The target is the protein component of ribonuclease P from Chitinophagaceae, possibly one domain of it.

Target sequence: MTAIKSPHSYGKKEKLKSRKQIGQLFSAGKTIVAFPLKAIYAWQQDAEETVQAGVTTSSRQFKKAVDRNRVKRILREAYRLNKPVLIESLQQKEKKLIIFFIFLGKELPVFEEVNDKMKYVLGKLVKEVVKISADETTATGT

Starting nanobody binder, numbered sequentially: QVQLVESGGGLVQAGGSLRLSCAASGSDSDFIFEGWYRQAPGKQRELVAAIISEELILYADSVKGRFTLSRDNAKNTVYLQMNSLKPEDTAVYYCNVNGEGNYWGQGTQVTVSS

Predicted starting complex, target first:
Amino acid sequence: MTAIKSPHSYGKKEKLKSRKQIGQLFSAGKTIVAFPLKAIYAWQQDAEETVQAGVTTSSRQFKKAVDRNRVKRILREAYRLNKPVLIESLQQKEKKLIIFFIFLGKELPVFEEVNDKMKYVLGKLVKEVVKISADETTATGT
Amino acid sequence: QVQLVESGGGLVQAGGSLRLSCAASGSDSDFIFEGWYRQAPGKQRELVAAIISEELILYADSVKGRFTLSRDNAKNTVYLQMNSLKPEDTAVYYCNVNGEGNYWGQGTQVTVSS
């Protein structure tokens, strides 16, 4: 019934757009840092998709729009290629999250550098997903 | 690493205006997110307005057309111009900046009397 999606797609519904969700993330979201990549995330069962993700970088470090857009494309590509394990883990646990990826570097990155950090960040998230389900299963043990 | 100094709050009659300022100083002042939240008694803190990456400006629906967020890059200061104030805007307003680190101001009271 839902639209069929490639495991590597990154469609409009998967993009983080809500002002309320963005405000929630920047005020109280949980953080994973693997410089030059920072991720801020929060659990959001009201989300339209298993993960809604956004990307950004500093306008002060990258004055030209073409450079900022290149950084954003590298972030999106790295996310798109590495997200399947996270999405599968979330679906198995019936959890949804919103996440924002921020590039903190001062120079244009190469894809491989960002990709390595994305794998690390998403791997840490998968561990958090598994941990939440174990905690819920043992809730009666107080 | 970052200090935020908020100013501009106070008491004002409905229909009036106030301008809040948030000046940032310190070694980690390249922010991705800069904005204002508010919290009224008995309510959850909510986003009022924010600038993300100096490209995207967000406003809460309740303040669109009345509030304007702006930035002075030379002073590293974010301003919230609040016009046509209503009693419902009464709250503590908090400056928030986020980048490498996440920093909050102390809060400034805005009170709008009818």

Nothing here is measured; every structure and outcome is a prediction.

## Aspartate at 33

Q: The binder's Phe33, in CDR1, packs against the target's Phe26. What's the predicted verdict on F33D?

A: Unfavorable: weaker predicted binding, with no reliable pose. A small, charged side chain is probably a poor partner for an aromatic ring. The starting design remains the reference, the best design so far.

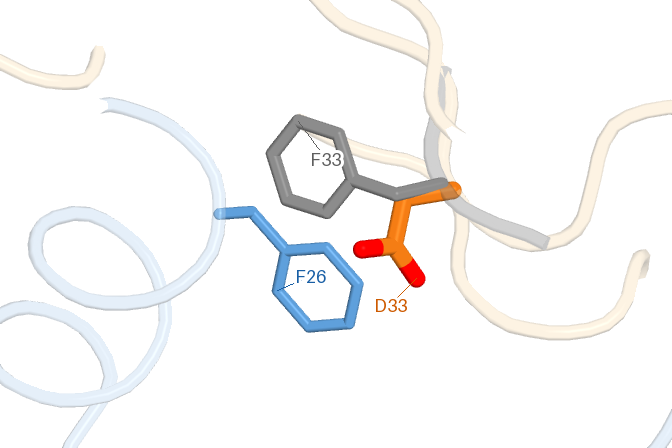
F33D laid onto the earlier pose near Phe26, with the old side chain gray, the new one orange and the target blue. Throughout, dashed lines are the polar contacts of just the one model drawn; only those that persist from model to model count as bonds in the text.

## Substitutions across the loops

Q: The binder's Asp28 has no steady contact, Ser29 and Glu54 engage target Arg60, and Glu100 meets target Lys38 and Leu104. Do D28T, S29T, E54D and E100Y together leave predicted binding better or worse?

A: Better, and this variant becomes the reference. Thr28 hydrogen-bonds to target Arg60, Thr29's backbone to Ser58, and Asp54 to Ser59. Tyr100 keeps the existing contacts and adds a hydrogen bond to target Leu104's backbone. These new bonds may help, but no single substitution can take the credit.

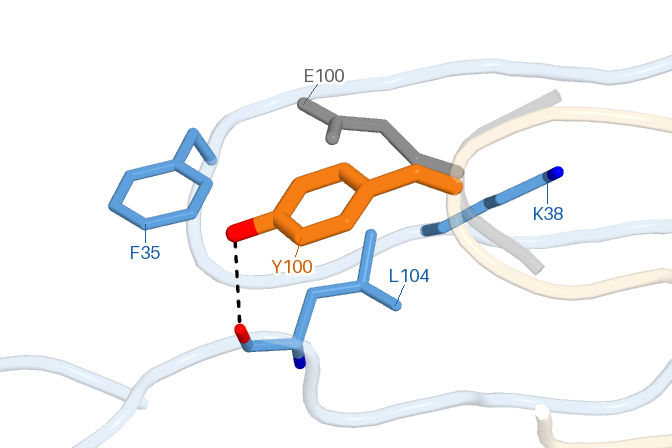
E100Y beside target Phe35, Lys38 and Leu104.

## CDR1 and CDR3 together

Q: The binder's Thr29 bonds to target Ser58, Asp30 has no stable partner, Asn98 meets target Phe26 and Lys38, and Gly99's backbone bonds to Lys38. Does combining T29D, D30Y, N98S and G99S improve predicted binding?

A: No, it declines sharply, and the reference stays. No dependable pose emerges. Disturbing both loops may cost their hydrogen bonds, though the culprit is unclear.

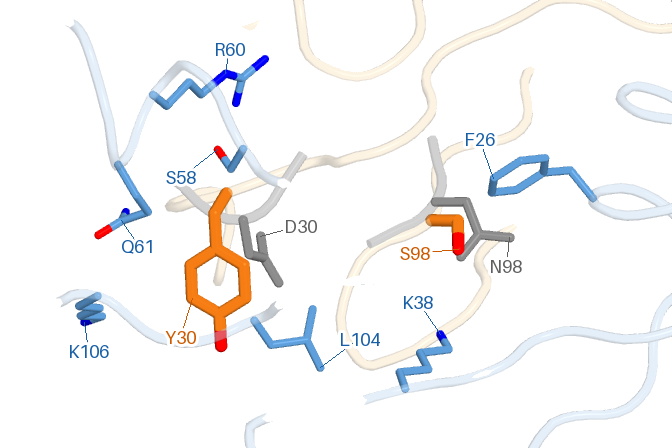
D30Y and N98S, with target residues including Phe26, Lys38 and Gln61.

## Valine at 32

Q: The binder's Ile32 rests against target Phe26, Thr57, Ser58 and Ile102. Assume I32V is introduced. Is binding predicted to drop?

A: No, it's predicted to rise substantially, making this the reference. Val32 trades target Phe26 for Thr56, and the backbone of binder Phe31 gains a hydrogen bond to target Ser58. One carbon fewer may let CDR1 settle more snugly.

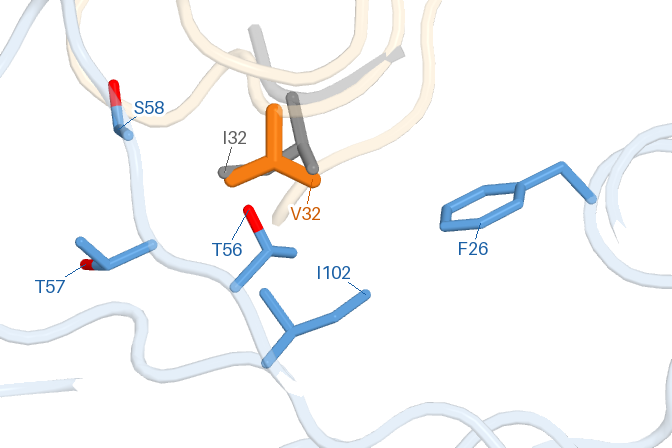
I32V among target Phe26, Thr56, Thr57, Ser58 and Ile102.

## Leucine at 53

Q: In CDR2, the binder's Ser53 hydrogen-bonds to the backbone of target Thr57 and Ser59. Imagine a variant differing only by S53L. How would its affinity compare?

A: Far lower predicted affinity, with no trustworthy pose, so Ser53 stays. Leucine has no hydroxyl to offer and is probably too bulky this close to the target's backbone.

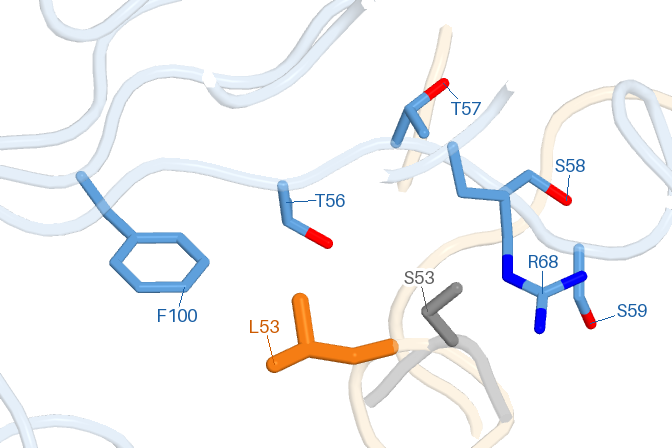
S53L near target Thr56, Thr57, Ser58 and Ser59.

## Isoleucine at 33

Q: With the binder's Phe33 still lying against target Phe26, how does F33I fare?

A: It is predicted to fare worse and is dropped. Ile33 reaches target Phe26, Thr56 and Ile102, but binder Thr29 and Tyr37 each lose a hydrogen bond. Hydrophobicity alone seems insufficient; the flat ring may seat the binder better.

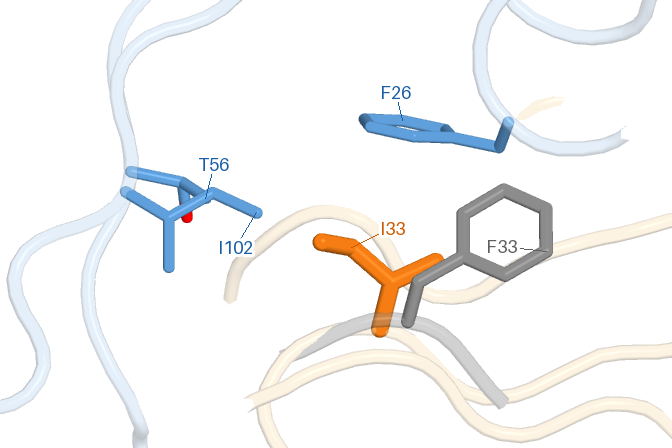
F33I beside target Phe26, Thr56 and Ile102.

## Serine at 28

Q: The binder's Thr28 both hydrogen-bonds to and leans on target Arg60. What's the computed verdict on T28S?

A: Unfavorable: weaker predicted binding, so Thr28 stays. Ser28 holds no steady contact, and binder Thr29 and Phe31 lose their backbone bonds to target Ser58. Threonine's methyl group may keep the hydroxyl and surrounding loop in place.

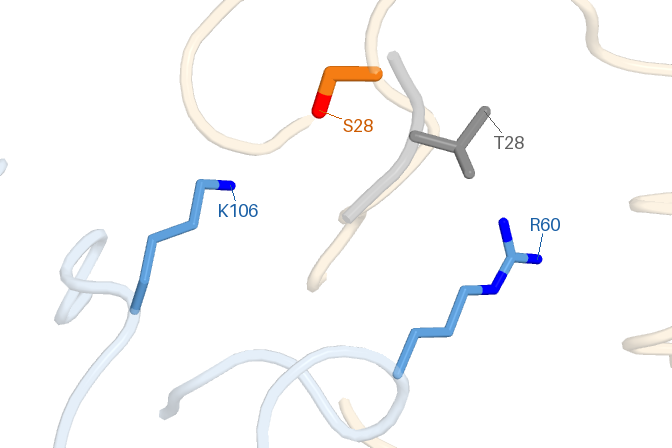
T28S near target Arg60 and Lys106.

## Rings and charges

Q: The binder's Phe31 meets target Ser58 and Arg60, Phe33 touches Phe26, Glu55 forms salt bridges with Arg68 and Lys72, and Asn96 grazes Phe26. Do F31L, F33H, E55Y and N96S leave predicted binding better or worse?

A: Much worse, and the reference is unchanged. Leu31 keeps only the Ser58 bond, His33 still touches Phe26, Tyr55 merely brushes Lys72, and Ser96 has no steady partner. The lost salt bridges and more polar ring are plausible causes.

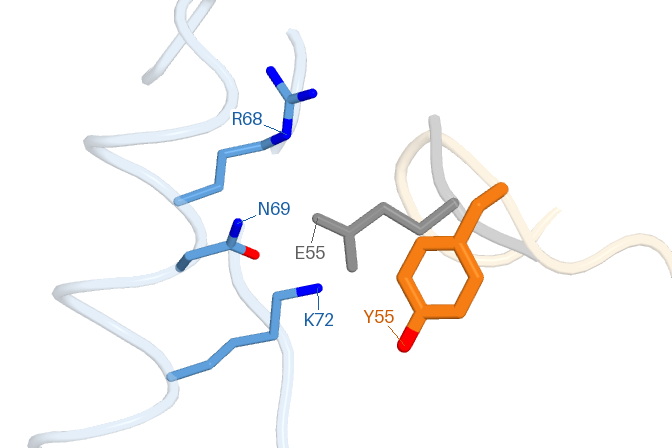
E55Y near target Arg68, Asn69 and Lys72.

## Leucine at 31

Q: The binder's Phe31 packs against target Arg60 while its backbone bonds to Ser58. Does F31L alone improve predicted binding?

A: No, it is on a par, and the reference keeps Phe31. Leu31 preserves both contacts, so the ring seems dispensable. The previous variant's decline probably owes more to its other substitutions.

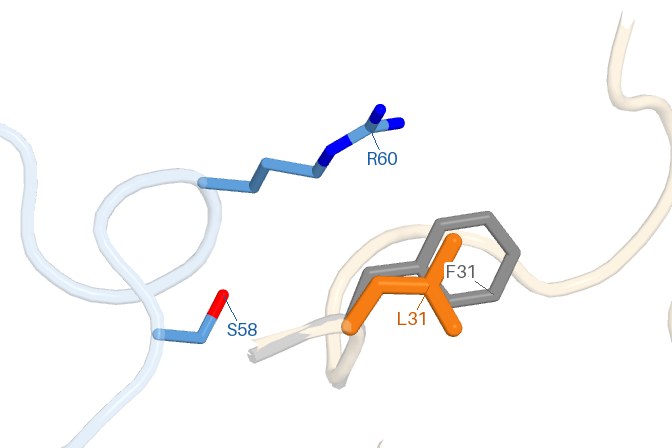
F31L beside target Ser58 and Arg60.

## Around the aromatic contacts

Q: The binder's Phe33 and Asn98 touch target Phe26, while Asn98, Gly99 and Tyr100 bond to Lys38. Tyr100 also covers target Phe35 and Leu104. With F33Y, N98T, G99N and Y100R, is binding predicted to drop?

A: Yes, steeply, leaving no credible pose, so the reference stands. Arg100 would bring positive charge near target Lys38, and replacing Gly99 may strain CDR3, but neither effect is isolated.

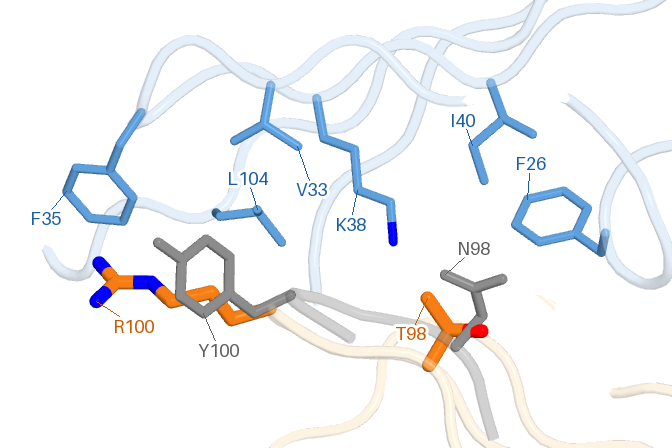
Y100R and N98T laid onto the earlier pose near target Phe26, Phe35, Lys38 and Leu104.

## Lysine at 56

Q: The binder's Leu56, in CDR2, makes no lasting target contact. How would affinity compare with only L56K changed?

A: Predicted affinity is higher, and this becomes the reference. Lys56 has no steady partner either, so its own contacts don't explain the gain. The effect may be indirect: binder Ile52 now meets target Phe100, and Ser53 trades its bond with target Ser59 for one with Thr56.

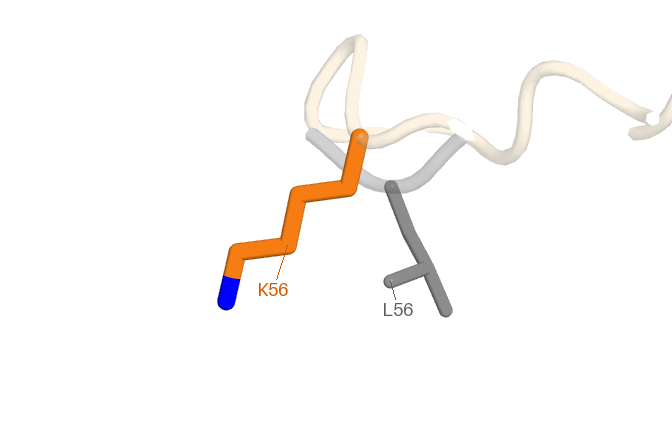
L56K, with no target residue close enough to draw.

## CDR1 and CDR2 together

Q: The binder's Phe31 and Glu34 engage target Arg60, Ile52 touches Phe100, and Ser53 bonds to Thr56 and Thr57. How does a variant with F31I, E34R, I52F and S53N fare?

A: Worse in the prediction, and it is set aside. Phe52 extends to target Phe26 and Thr56, but Ile31 hardly reaches the target and Asn53 loses Thr57. Arg34 replaces a salt bridge with like charge beside Arg60, a likely but unproven contributor.

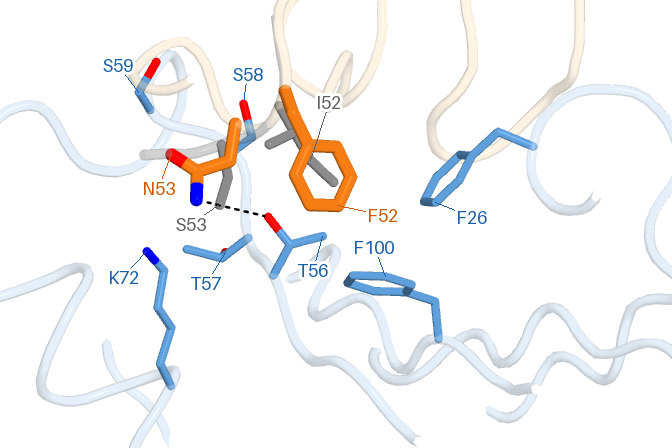
S53N and I52F near target Phe26, Thr56, Thr57 and Phe100.

## Isoleucine at 32

Q: The binder's Val32 nestles against target Thr56, Thr57, Ser58 and Ile102. What's the predicted verdict on V32I?

A: Unfavorable: weaker predicted binding, so Val32 stays. Ile32 misses Thr56, and binder Phe31 loses its bond to target Ser58, mirroring the earlier swap. Even with binder Glu55 regaining salt bridges, the smaller side chain seems the better fit.

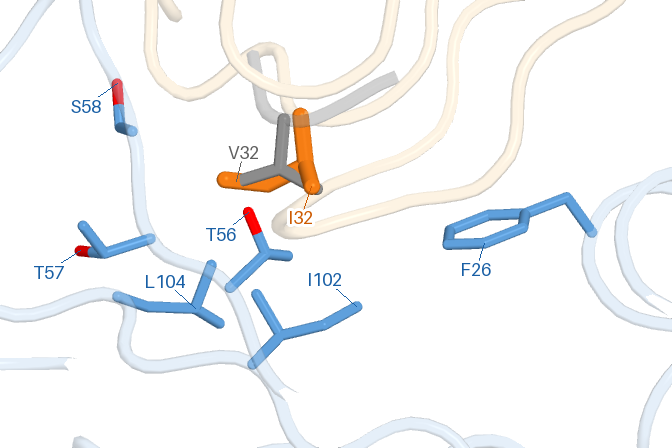
V32I among target Thr56, Thr57, Ser58 and Ile102.

## Glycine at 58

Q: The binder's Leu58 lies against Arg19 and Ile22 on a target helix. Does L58G leave predicted binding better or worse?

A: Worse, so Leu58 is kept. Gly58 only skims Arg19 and loses Ile22. Removing the side chain probably uncovers a useful hydrophobic patch and may loosen CDR2.

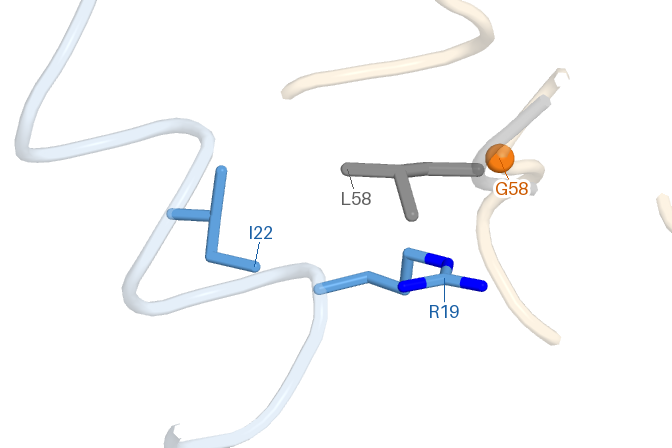
L58G beside target Arg19 and Ile22.

## Moving the aromatics

Q: The binder's Thr28 holds target Arg60, Asp30 brushes Ser58 and Leu104, Phe33 meets Phe26, and Tyr100 contacts Phe35, Lys38 and Leu104. Do T28D, D30F, F33N and Y100W improve predicted binding?

A: No, it falls a long way, and the reference holds. Phe30 spreads over target Ser58, Gln61 and Leu104 through Lys106, Trp100 keeps tyrosine's contacts, and Asn33 still touches Phe26. Asp28, however, lets go of Arg60. Positions 28 and 33 are the likeliest causes, since single substitutions at each also weaken predicted binding.

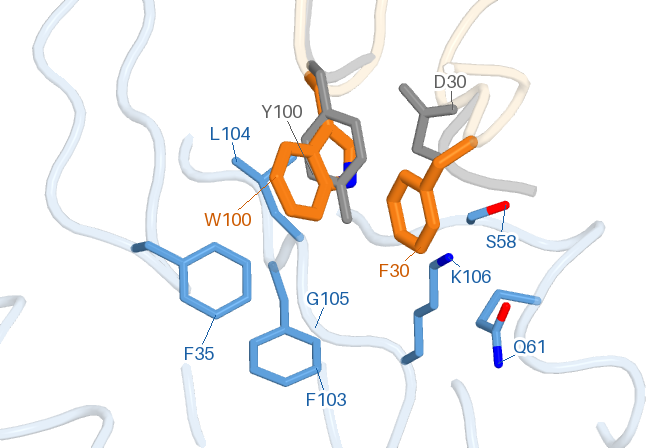
D30F and Y100W near target Phe35, Gln61, Leu104 and Lys106.

## What this target wants

The best design carries D28T, S29T, I32V, E54D, L56K and E100Y. It is predicted to bind far better than the start, with a confidently modelled interface.

Final sequence: QVQLVESGGGLVQAGGSLRLSCAASGSTTDFVFEGWYRQAPGKQRELVAAIISDEKILYADSVKGRFTLSRDNAKNTVYLQMNSLKPEDTAVYYCNVNGYGNYWGQGTQVTVSS

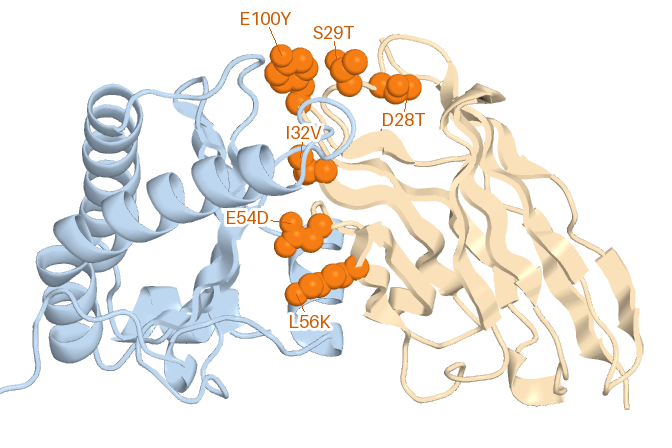
The final complex, with the target pale blue, the binder pale orange and the changed side chains as orange spheres.

The predictions favor a closely fitted CDR1: Thr28 against target Arg60, compact Val32 against Thr56 through Ser58 and Ile102, and Phe33 against Phe26. Binder position 31 accepts phenylalanine or leucine. In CDR2, they favor small, hydrogen-bonding Ser53, hydrophobic Leu58 over target Ile22, and lysine over leucine at 56, for unclear reasons.

Other features have support only from combined substitutions or the modelled contacts. Binder Asn98, Gly99 and Tyr100 bond to target Lys38, with the tyrosine covering Phe35 and Leu104. Acidic Glu34, Asp54 and Asp61 pair with target Arg60, Lys72 and Arg19, respectively.

The predictions argue against trimming binder residues 28 or 58, enlarging 32 or 53, and replacing Phe33. More tentatively, they discourage positive charge facing the target's arginines and lysines. Extra contacts alone do not guarantee better predicted binding.